# An antibody Fv against a YdhG-like protein

The surface this antibody covers, on a YdhG-like domain-containing protein from Micrococcales, is built mostly of strands and loops, with the N-terminal helix at one edge. Methionines and tyrosines offer hydrophobic packing, lysines and an arginine add positive charge, and the helix carries acidic side chains.

Target: MGEVSDYIAGLEAPDRDVMERIRARAVSLVPDAVEGVSYGMPALRYRDSPLLSIMKAKAHIGLYPYSPPVIEAVASELEGYSWAKGTIRFTPEHPLPDSLVDRIILLRRDEIDEKKKR

Starting Fv: VH: EVQLVESGGGLVQPGGSLRLSCAASGFTVSSYVMNWVRQAPGKGLEWVGEIIVLGNTVTTHYAESVKGRFTISRDDSKNSLYLQMNSLKTEDTAVYYCARLGDWWRRFLDGEPYEAPWGQGTTVTVSS VL: DIVMTQTPLSLSVTPGQPASISCKSSQSLLLFIGINLLNWVLQKPGQSPQRLIYEASNRDSGVPDRFSGSGSGTDFTLKISRVEAEDVGVYYCMQYLDLPTFGQGTKLEIK

This is the structural model for those sequences.
């Protein structure tokens, strides 16, 4: 297993289950992504760039798409969630909808692909 | 009040071993990246290593100068951090500090102030 | 490793006068969210180190406002607007973008 999978597997339910769901969706949408570390966090990496991290801290789970522009692009869909330039906060009791998660992942993938075109 | 207290320093011969302890209060050591930093007499600060606990995964990293000789561990029941030093050399002579040096992502997730405590240090002298 | 280079290595300052310390990193310390992973640490004589500035420009609680940090990427500066006697000690910049590393230190003395 990799750094992201090992981290999530070490967490308690319900955090583990919610975070594993997001990891699995990311791998399905971006099959070339690999597990690693970025900026001290377990991270999914795509084409040598950080794609996504999901981190549990004291009160919240944070989704880190490594892109303030990606977060800004979905800001209208973040009603009811707190967020900042680098992270979207949620809890297992108020999870992010699957369609929003997918959209964030695909926007970040597209951003990485655009940057790699030259 | 967050606090770190080091202990276990002393005089040891080259090739010997010594175990340093760092007792924490006011916070849980396994919730943060914990570091050992040393300072040789008359010299600057040198990072020695770190221990990171994420879920059930424990990861350690070390400066090249100590890799393979030093081991960082923790005891959650005593809220303490340890530095096991083996195969000591005279260049390991220093004051050793435990410290929290930085953990940026937690600041944006939990919203809590970012404390950076250092202990008072414990002196290790490696001499024939 | 990321190399941190401080200048000057020593300063002698008349009380009430300003002081400025430069820190340069071998790689950019600017994180993707626009913060720099650089701290300034002071070690007063006979004391353990203590952080003064985090994320390049934020003063820690209890740090006087005569201390200010600035800079981004690879070039950073710590300024003391009016040096006081209690400011003596050795100032270190350090990074934590990768495995932590420290600058050589700048010793501040009162003239």
């Amino acid at each position: 297993m990799g750094e992201v999978s090992d981290y999530i597997a070490g967490l308690e339910a319900p955090d583990r289950d919610v975070m594993e769901r997001i990891r699995a969706r990311a791998v399905s949408l971006v099959p070339d992504a690999v597990e690693g570390v970025s900026y001290g966090m377990p991270a999914l990496r795509y084409r040598d760039s950080p794609l996504l991290s999901i981190m549990k801290a004291k009160a919240h789970i944070g989704l880190y798409p490594y892109s303030p522009p990606v977060i800004e692009a979905v800001a209208s869909e973040l009603e009811g969630y707190s967020w900042a330039k680098g992270t979207i906060r949620f809890t297992p009791e108020h999870p992010l909808p699957d369609s929003l998660v997918d959209r964030i992942i695909l926007l970040r993938r597209d951003e990485i692909d655009e940057k790699k075109k030259r | 009040e967050v606090q770190l207290v080091e202990s276990g320093g002393g005089l040891v011969q080259p090739g010997g071993s010594l175990r340093l302890s760092c007792a924490a209060s006011g916070f849980t050591v396994s919730s943060y990246v914990m570091n050992w930093v040393r300072q040789a007499p008359g010299k600057g600060l040198e990072w020695v290593g770190e221990i990171i606990v994420l879920g059930n995964t424990v990861t350690t990293h070390y400066a090249e100068s100590v890799k393979g000789r030093f081991t960082i561990s923790r005891d959650d029941s005593k809220n303490s951090l340890y530095l096991q030093m083996n195969s000591l050399k005279t260049e390991d002579t220093a004051v050793y500090y435990c410290a929290r040096l930085g953990d940026w992502w937690r600041r944006f997730l939990d919203g809590e102030p970012y404390e950076a405590p250092w202990g008072q240090g414990t002196t290790v002298t490696v001499s024939s | 490793d990321i190399v941190m280079t401080q200048t000057p290595l020593s300063l002698s300052v008349t009380p009430g006068q300003p002081a400025s310390i430069s820190c340069k990193s071998s790689q950019s310390l600017l994180l993707f969210i626009g913060i720099n992973l650089l701290n300034w640490v002071l070690q007063k004589p006979g004391q353990s180190p203590q952080r003064l500035i985090y994320e390049a420009s934020n003063r820690d609680s209890g740090v006087p406002d005569r201390f200010s940090g600035s800079g981004s990427g690879t070039d950073f500066t710590l300024k003391i607007s009016r040096v006081e006697a209690e400011d003596v000690g050795v100032y270190y910049c350090m990074q934590y973008l990768d495995l932590p590393t420290f600058g050589q230190g700048t010793k501040l003395e009162i003239k």

All structures and binding effects here are computed rather than measured. Numbering runs sequentially along each chain, not by an antibody scheme. Binder residues are marked VH or VL, and unmarked residues are the target's. Each variant is made from, and compared with, the best design so far, the incumbent.

## 1. VH position 54

VH leucine 54 to isoleucine alters a CDR-H2 residue resting against Tyr7 and Pro42. With this edit, predicted binding appears unaffected, and the incumbent stays.

Isoleucine keeps both partners and adds Glu3, while CDR-H3 gains a hydrogen bond to Gly40 and loses those to Tyr64 and Arg89. These changes may roughly cancel.

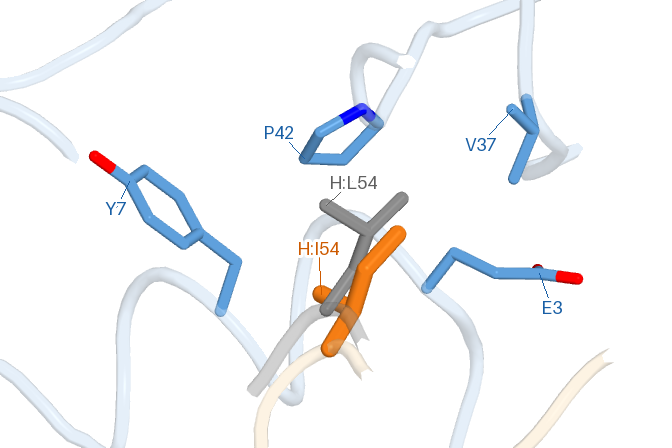
VH leucine 54 (gray) to isoleucine (orange), with target Glu3, Tyr7 and Pro42 in blue. Throughout, dashed lines are the polar contacts of just the one model drawn; the text follows the consensus of the predictions, so the two can differ.

## 2. VL position 32

VL phenylalanine 32 to asparagine replaces a CDR-L1 ring lying against Tyr39 and Tyr66. The result is predicted to be a poorer binder than the incumbent.

The complex cannot be modelled reliably, but a small amide is presumably a weak substitute for aromatic packing.

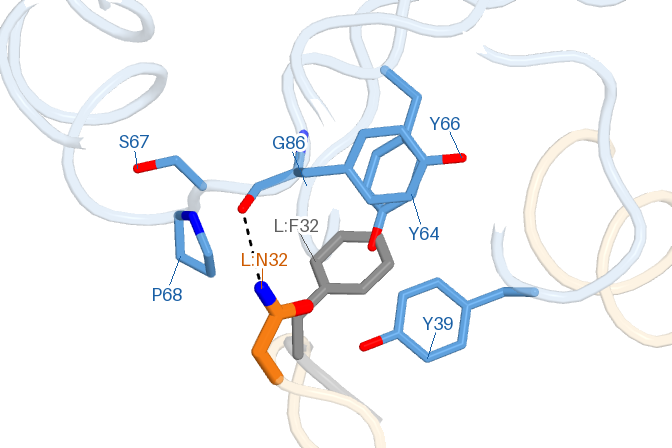
VL phenylalanine 32 to asparagine, near Tyr39 and Tyr66.

## 3. VL position 32

Here it is VL phenylalanine 32 to serine, at the same contact with Tyr39 and Tyr66. The computed binding is looser than the incumbent's.

Serine's placement is uncertain, though it is probably too short and polar to cover the tyrosines.

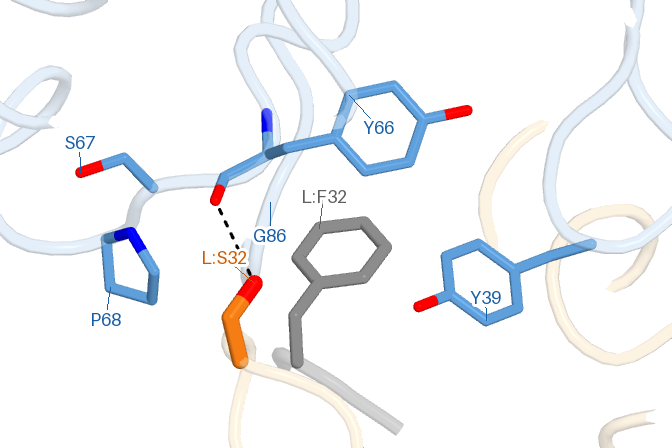
VL phenylalanine 32 to serine, with Tyr39, Tyr66 and Pro68.

## 4. VH position 109

VH leucine 109 to tyrosine changes a CDR-H3 residue nestled against Met55, Ala57 and His60. With tyrosine present, predicted binding is diminished.

No dependable geometry emerges; a long, rigid phenol may fit badly where the branched leucine sits.

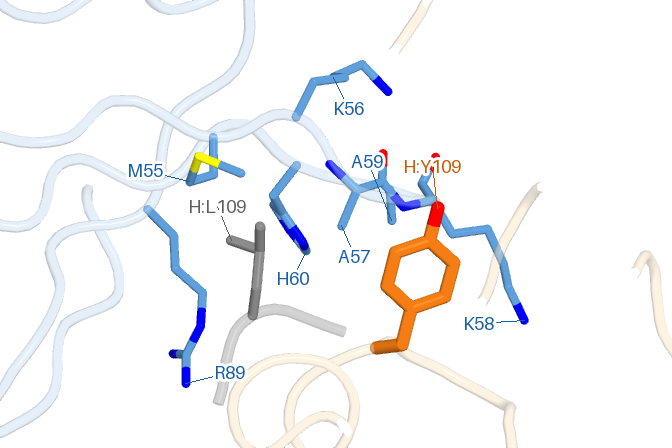
VH leucine 109 to tyrosine, overlaid on the incumbent's pose near Met55, Ala57 and His60.

## 5. VH position 109

VH leucine 109 to phenylalanine offers Met55, Ala57 and His60 a ring without the hydroxyl. This variant is also expected to bind more poorly.

Its contacts are unresolved, but the shared outcome suggests that ring size or shape matters more than the hydroxyl.

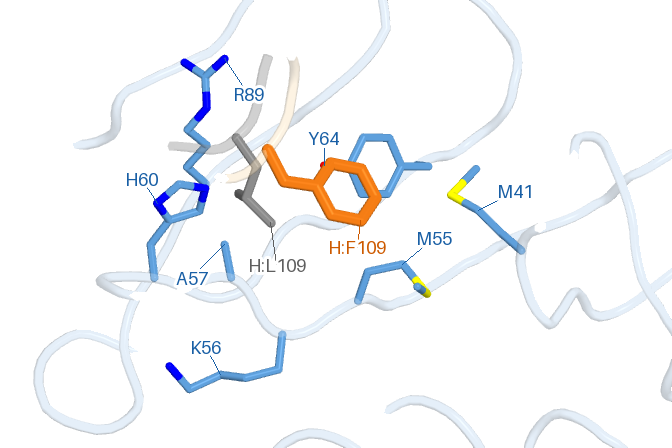
VH leucine 109 to phenylalanine, near Met55, Ala57 and His60.

## 6. VH 110 and VL 31

This variant pairs VH aspartate 110 to lysine with VL leucine 31 to glycine. The aspartate touches Ala57 and hydrogen-bonds to the Lys58 backbone, and the leucine leans on Tyr39. Modelled binding is far looser.

There is no trustworthy structure. Reversing the charge beside Lys58 and stripping a side chain from the Tyr39 contact could both hurt, and their effects cannot be separated.

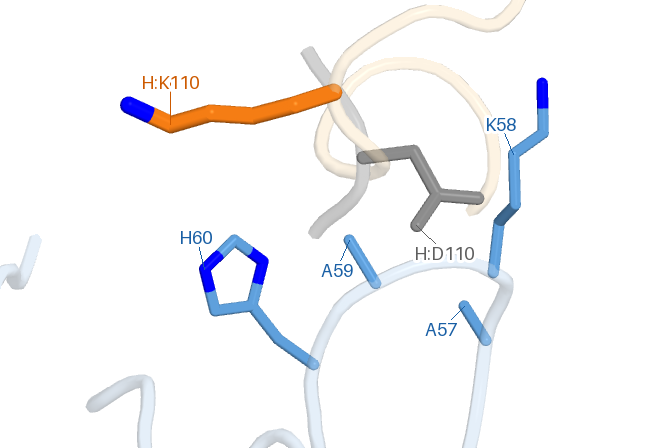
VH aspartate 110 to lysine, overlaid on the incumbent's pose near Ala57 and Lys58.

## 7. VH 108 and VL 33

VH phenylalanine 108 to arginine comes with VL isoleucine 33 to tyrosine. The phenylalanine's backbone hydrogen-bonds to Arg89, while the isoleucine meets Lys85 and Gly86. With both edits, predicted binding is greatly diminished.

The binding mode is uncertain. Repulsion from Arg89, crowding at Gly86, or both could be responsible.

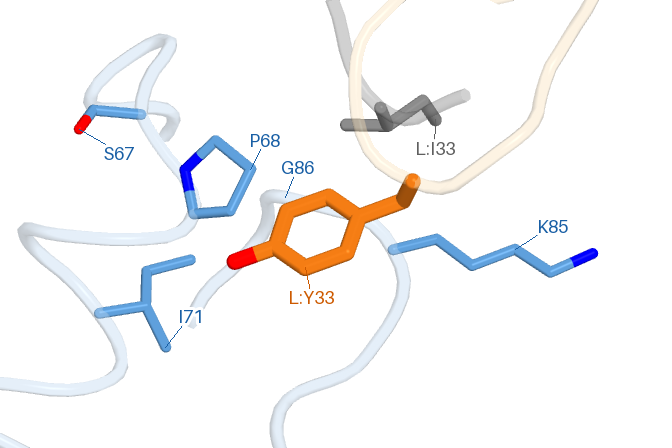
VL isoleucine 33 to tyrosine, near Pro68, Lys85 and Gly86.

## 8. VH 109 and VL 31

VH leucine 109 to tyrosine, at the Met55, Ala57 and His60 patch, now accompanies VL leucine 31 to methionine, beside Tyr39. The prediction is a poorer binder than the incumbent.

The new contacts cannot be assigned. The tyrosine alone is unfavorable in variant 4, so it may suffice to explain this result.

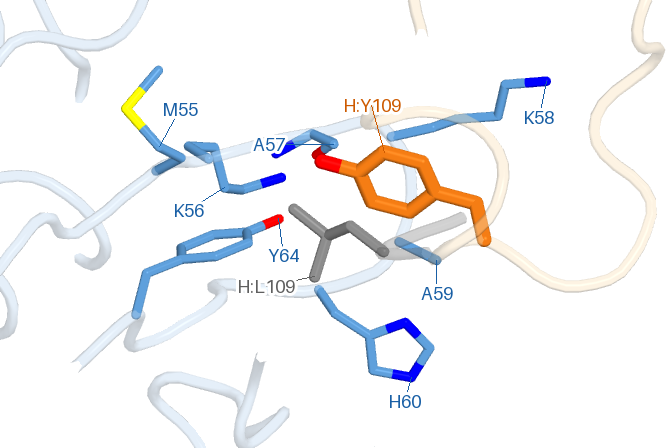
VH leucine 109 to tyrosine, superposed on the incumbent's pose with Met55, His60 and Tyr64.

## 9. VH 110 and VL 31

Next come VH aspartate 110 to tyrosine, against Ala57 and the Lys58 backbone, and VL leucine 31 to valine, against Tyr39. The resulting Fv is computed to bind more loosely.

Without a reliable model, either the lost carboxylate or the shorter reach toward Tyr39 remains a plausible cause.

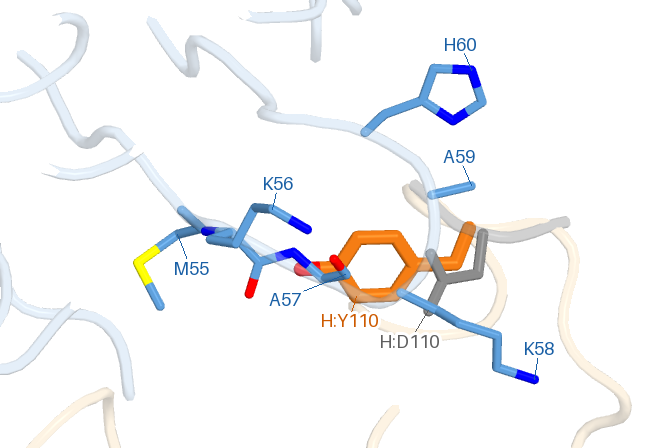
VH aspartate 110 to tyrosine, superposed on the incumbent's pose with Ala57 and Lys58.

## 10. VL position 32

VL phenylalanine 32 to isoleucine keeps a hydrophobic residue at the contact with Tyr39 and Tyr66. With isoleucine, predicted binding appears diminished.

Its geometry is unsettled, but alongside asparagine and serine it suggests that hydrophobicity alone is insufficient, and that the flat ring matters.

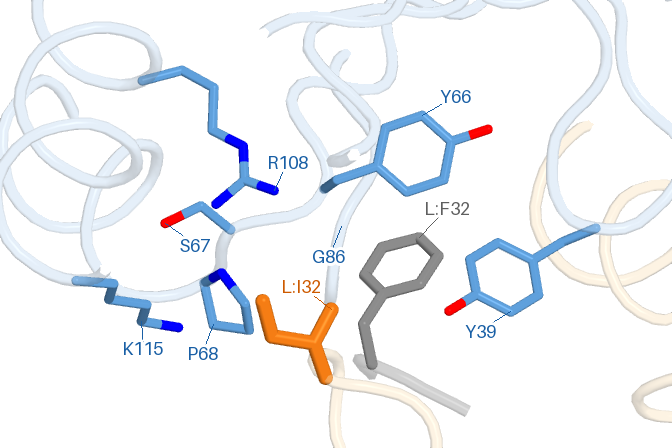
VL phenylalanine 32 to isoleucine, near Tyr39 and Tyr66.

## 11. VH 105 and VL 32

VH tryptophan 105 to tyrosine is combined with VL phenylalanine 32 to lysine. The tryptophan covers Met41, Met55 and Tyr64, with its backbone hydrogen-bonded to Tyr64; the phenylalanine touches Tyr39 and Tyr66. This is expected to be a far poorer binder.

No convincing complex results. Both edits probably disturb aromatic packing, in unknown proportions.

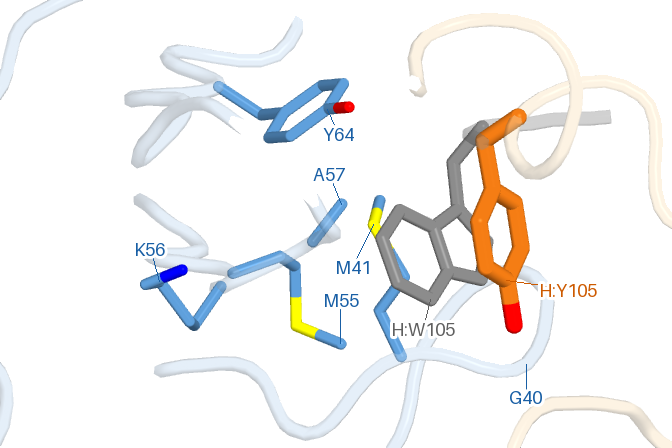
VH tryptophan 105 to tyrosine, overlaid on the incumbent's pose near Met41, Met55 and Tyr64.

## 12. VL position 31

Now VL leucine 31 to methionine, beside Tyr39, is evaluated alone. Predicted binding is about as tight as that of the incumbent, which remains the starting design.

Methionine also rests on Tyr39, so a similarly sized hydrophobic chain seems to serve. This supports attributing the loss in variant 8 to VH Tyr109.

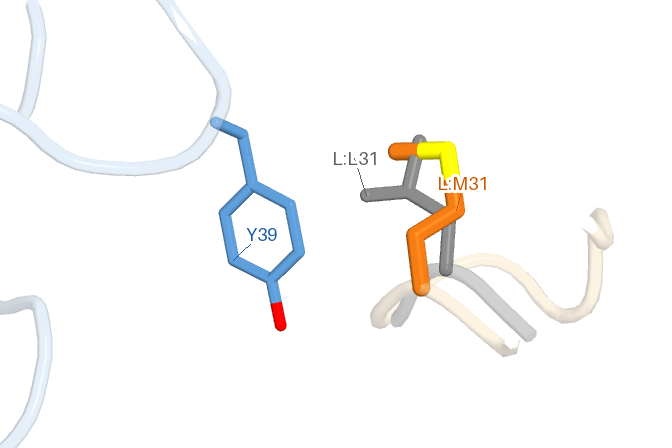
VL leucine 31 to methionine, beside Tyr39.

## 13. VH 56 and 57

VH asparagine 56 to arginine and VH threonine 57 to serine alter CDR-H2 by the N-terminal helix. The asparagine contacts Gly10, and the threonine only grazes Asp6 and Tyr7. With the pair, predicted binding is enhanced, and both edits enter the incumbent.

VH Arg56 now lies against Asp6, and VH Ser57 against Glu3. Elsewhere, Tyr64 exchanges VH Trp105 for VH Phe108 and VL Phe32, and the hydrogen bond to Arg89 disappears. Positive charge plausibly suits this acidic helix, though neither edit is tested alone.

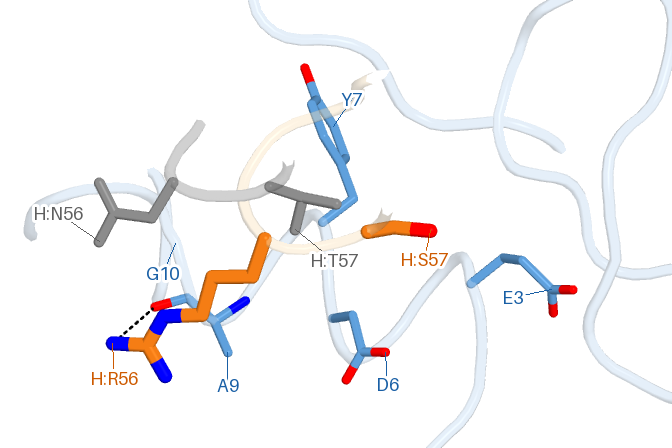
VH asparagine 56 to arginine and threonine 57 to serine, near Glu3, Asp6 and Gly10.

## 14. VH position 54

VH leucine 54 to phenylalanine enlarges a residue that, in this incumbent, touches Met41 and Pro42. The variant is predicted to be a far better binder and becomes the incumbent.

The ring keeps those partners and reaches Glu3, Tyr7 and Val37, apparently filling space between helix and strands that leucine and isoleucine cannot. VH Ser57 gains a hydrogen bond to Asp6, VH Trp104 meets Tyr64, and the VH Trp105 backbone regains its bond to Tyr64.

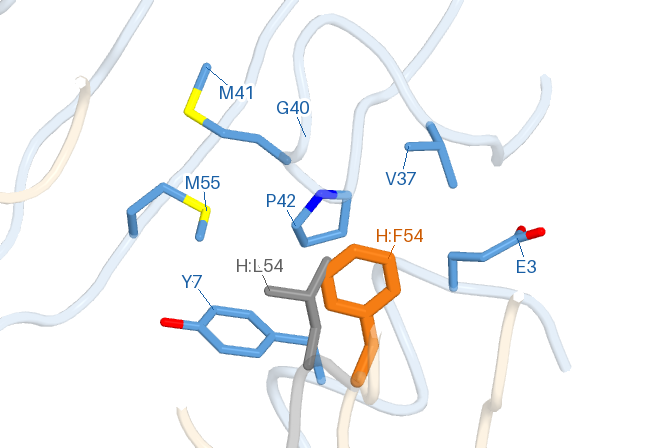
VH leucine 54 to phenylalanine, among Glu3, Tyr7, Val37, Met41 and Pro42.

## 15. VH position 108

The edit here is VH phenylalanine 108 to valine, at a residue whose backbone again hydrogen-bonds to Arg89. Computed binding is tighter, and valine is carried forward.

That bond survives. Neighboring VH Leu109 adds its own backbone bond to Arg89 and trades Met55 for His60, while VH Asp110 loses its packing against Lys58. The smaller, β-branched side chain may help the loop settle along Arg89.

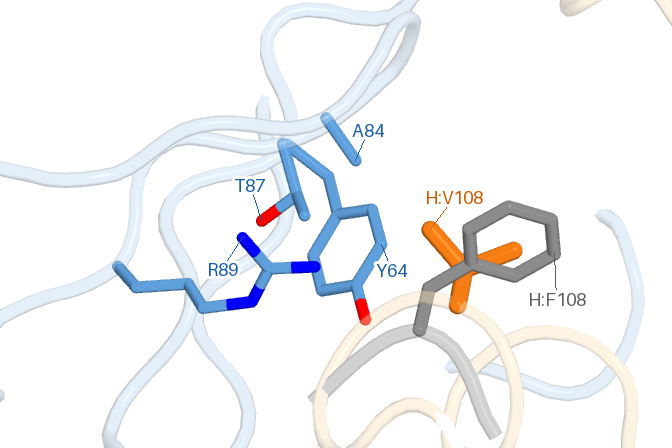
VH phenylalanine 108 to valine, near Tyr64, Thr87 and Arg89.

## 16. VH position 105

VH tryptophan 105 to tyrosine, alone this time, shrinks the ring covering Met41, Met55 and Tyr64. With this edit, predicted binding is diminished, so tryptophan stays.

Tyrosine retains both methionines but loses the packing and backbone hydrogen bond with Tyr64. VH Leu109 shifts from His60 to Tyr64, apparently without compensating. The broader indole probably spans this patch better.

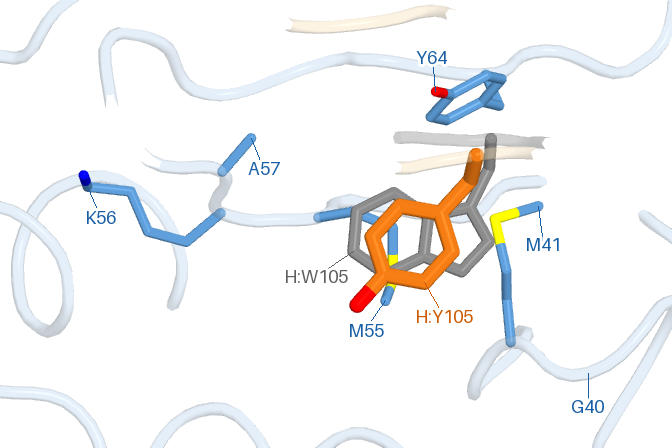
VH tryptophan 105 to tyrosine, with Met41, Met55 and Tyr64.

## What this target wants

The best design is variant 15, carrying VH Phe54, Arg56, Ser57 and Val108. Its interface is confidently modelled, and it is predicted to bind far better than the start.

Final Fv: VH: EVQLVESGGGLVQPGGSLRLSCAASGFTVSSYVMNWVRQAPGKGLEWVGEIIVFGRSVTTHYAESVKGRFTISRDDSKNSLYLQMNSLKTEDTAVYYCARLGDWWRRVLDGEPYEAPWGQGTTVTVSS VL: DIVMTQTPLSLSVTPGQPASISCKSSQSLLLFIGINLLNWVLQKPGQSPQRLIYEASNRDSGVPDRFSGSGSGTDFTLKISRVEAEDVGVYYCMQYLDLPTFGQGTKLEIK

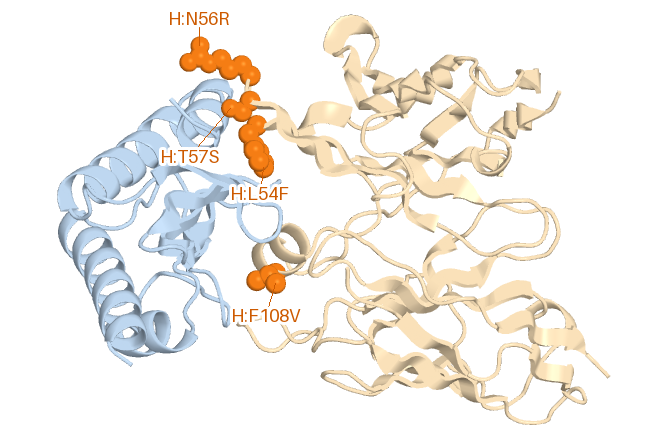
The final complex, with the target pale blue, the binder pale orange and side chains differing from the start as orange spheres.

The predictions favor aromatic side chains at particular sites: phenylalanine at VH 54 between helix and strands, tryptophan at VH 105 across the methionines and Tyr64, and phenylalanine at VL 32 against Tyr39 and Tyr66. Leucine or methionine serves at VL 31. VH Trp104 and VL Leu97 also contact Tyr39, but are untested.

They also favor the VH Arg56 and Ser57 pair at the acidic helix, where the final model shows a salt bridge and a hydrogen bond to Asp6. In CDR-H3 they prefer aliphatic VH Val108 and Leu109, whose backbones engage Arg89.

They disfavor aromatic rings at VH 109, a smaller ring at VH 105 and loss of the ring at VL 32. On the weaker evidence of paired edits, they also argue for keeping VH Asp110 and VL Ile33, and for avoiding arginine at VH 108 and shorter side chains at VL 31.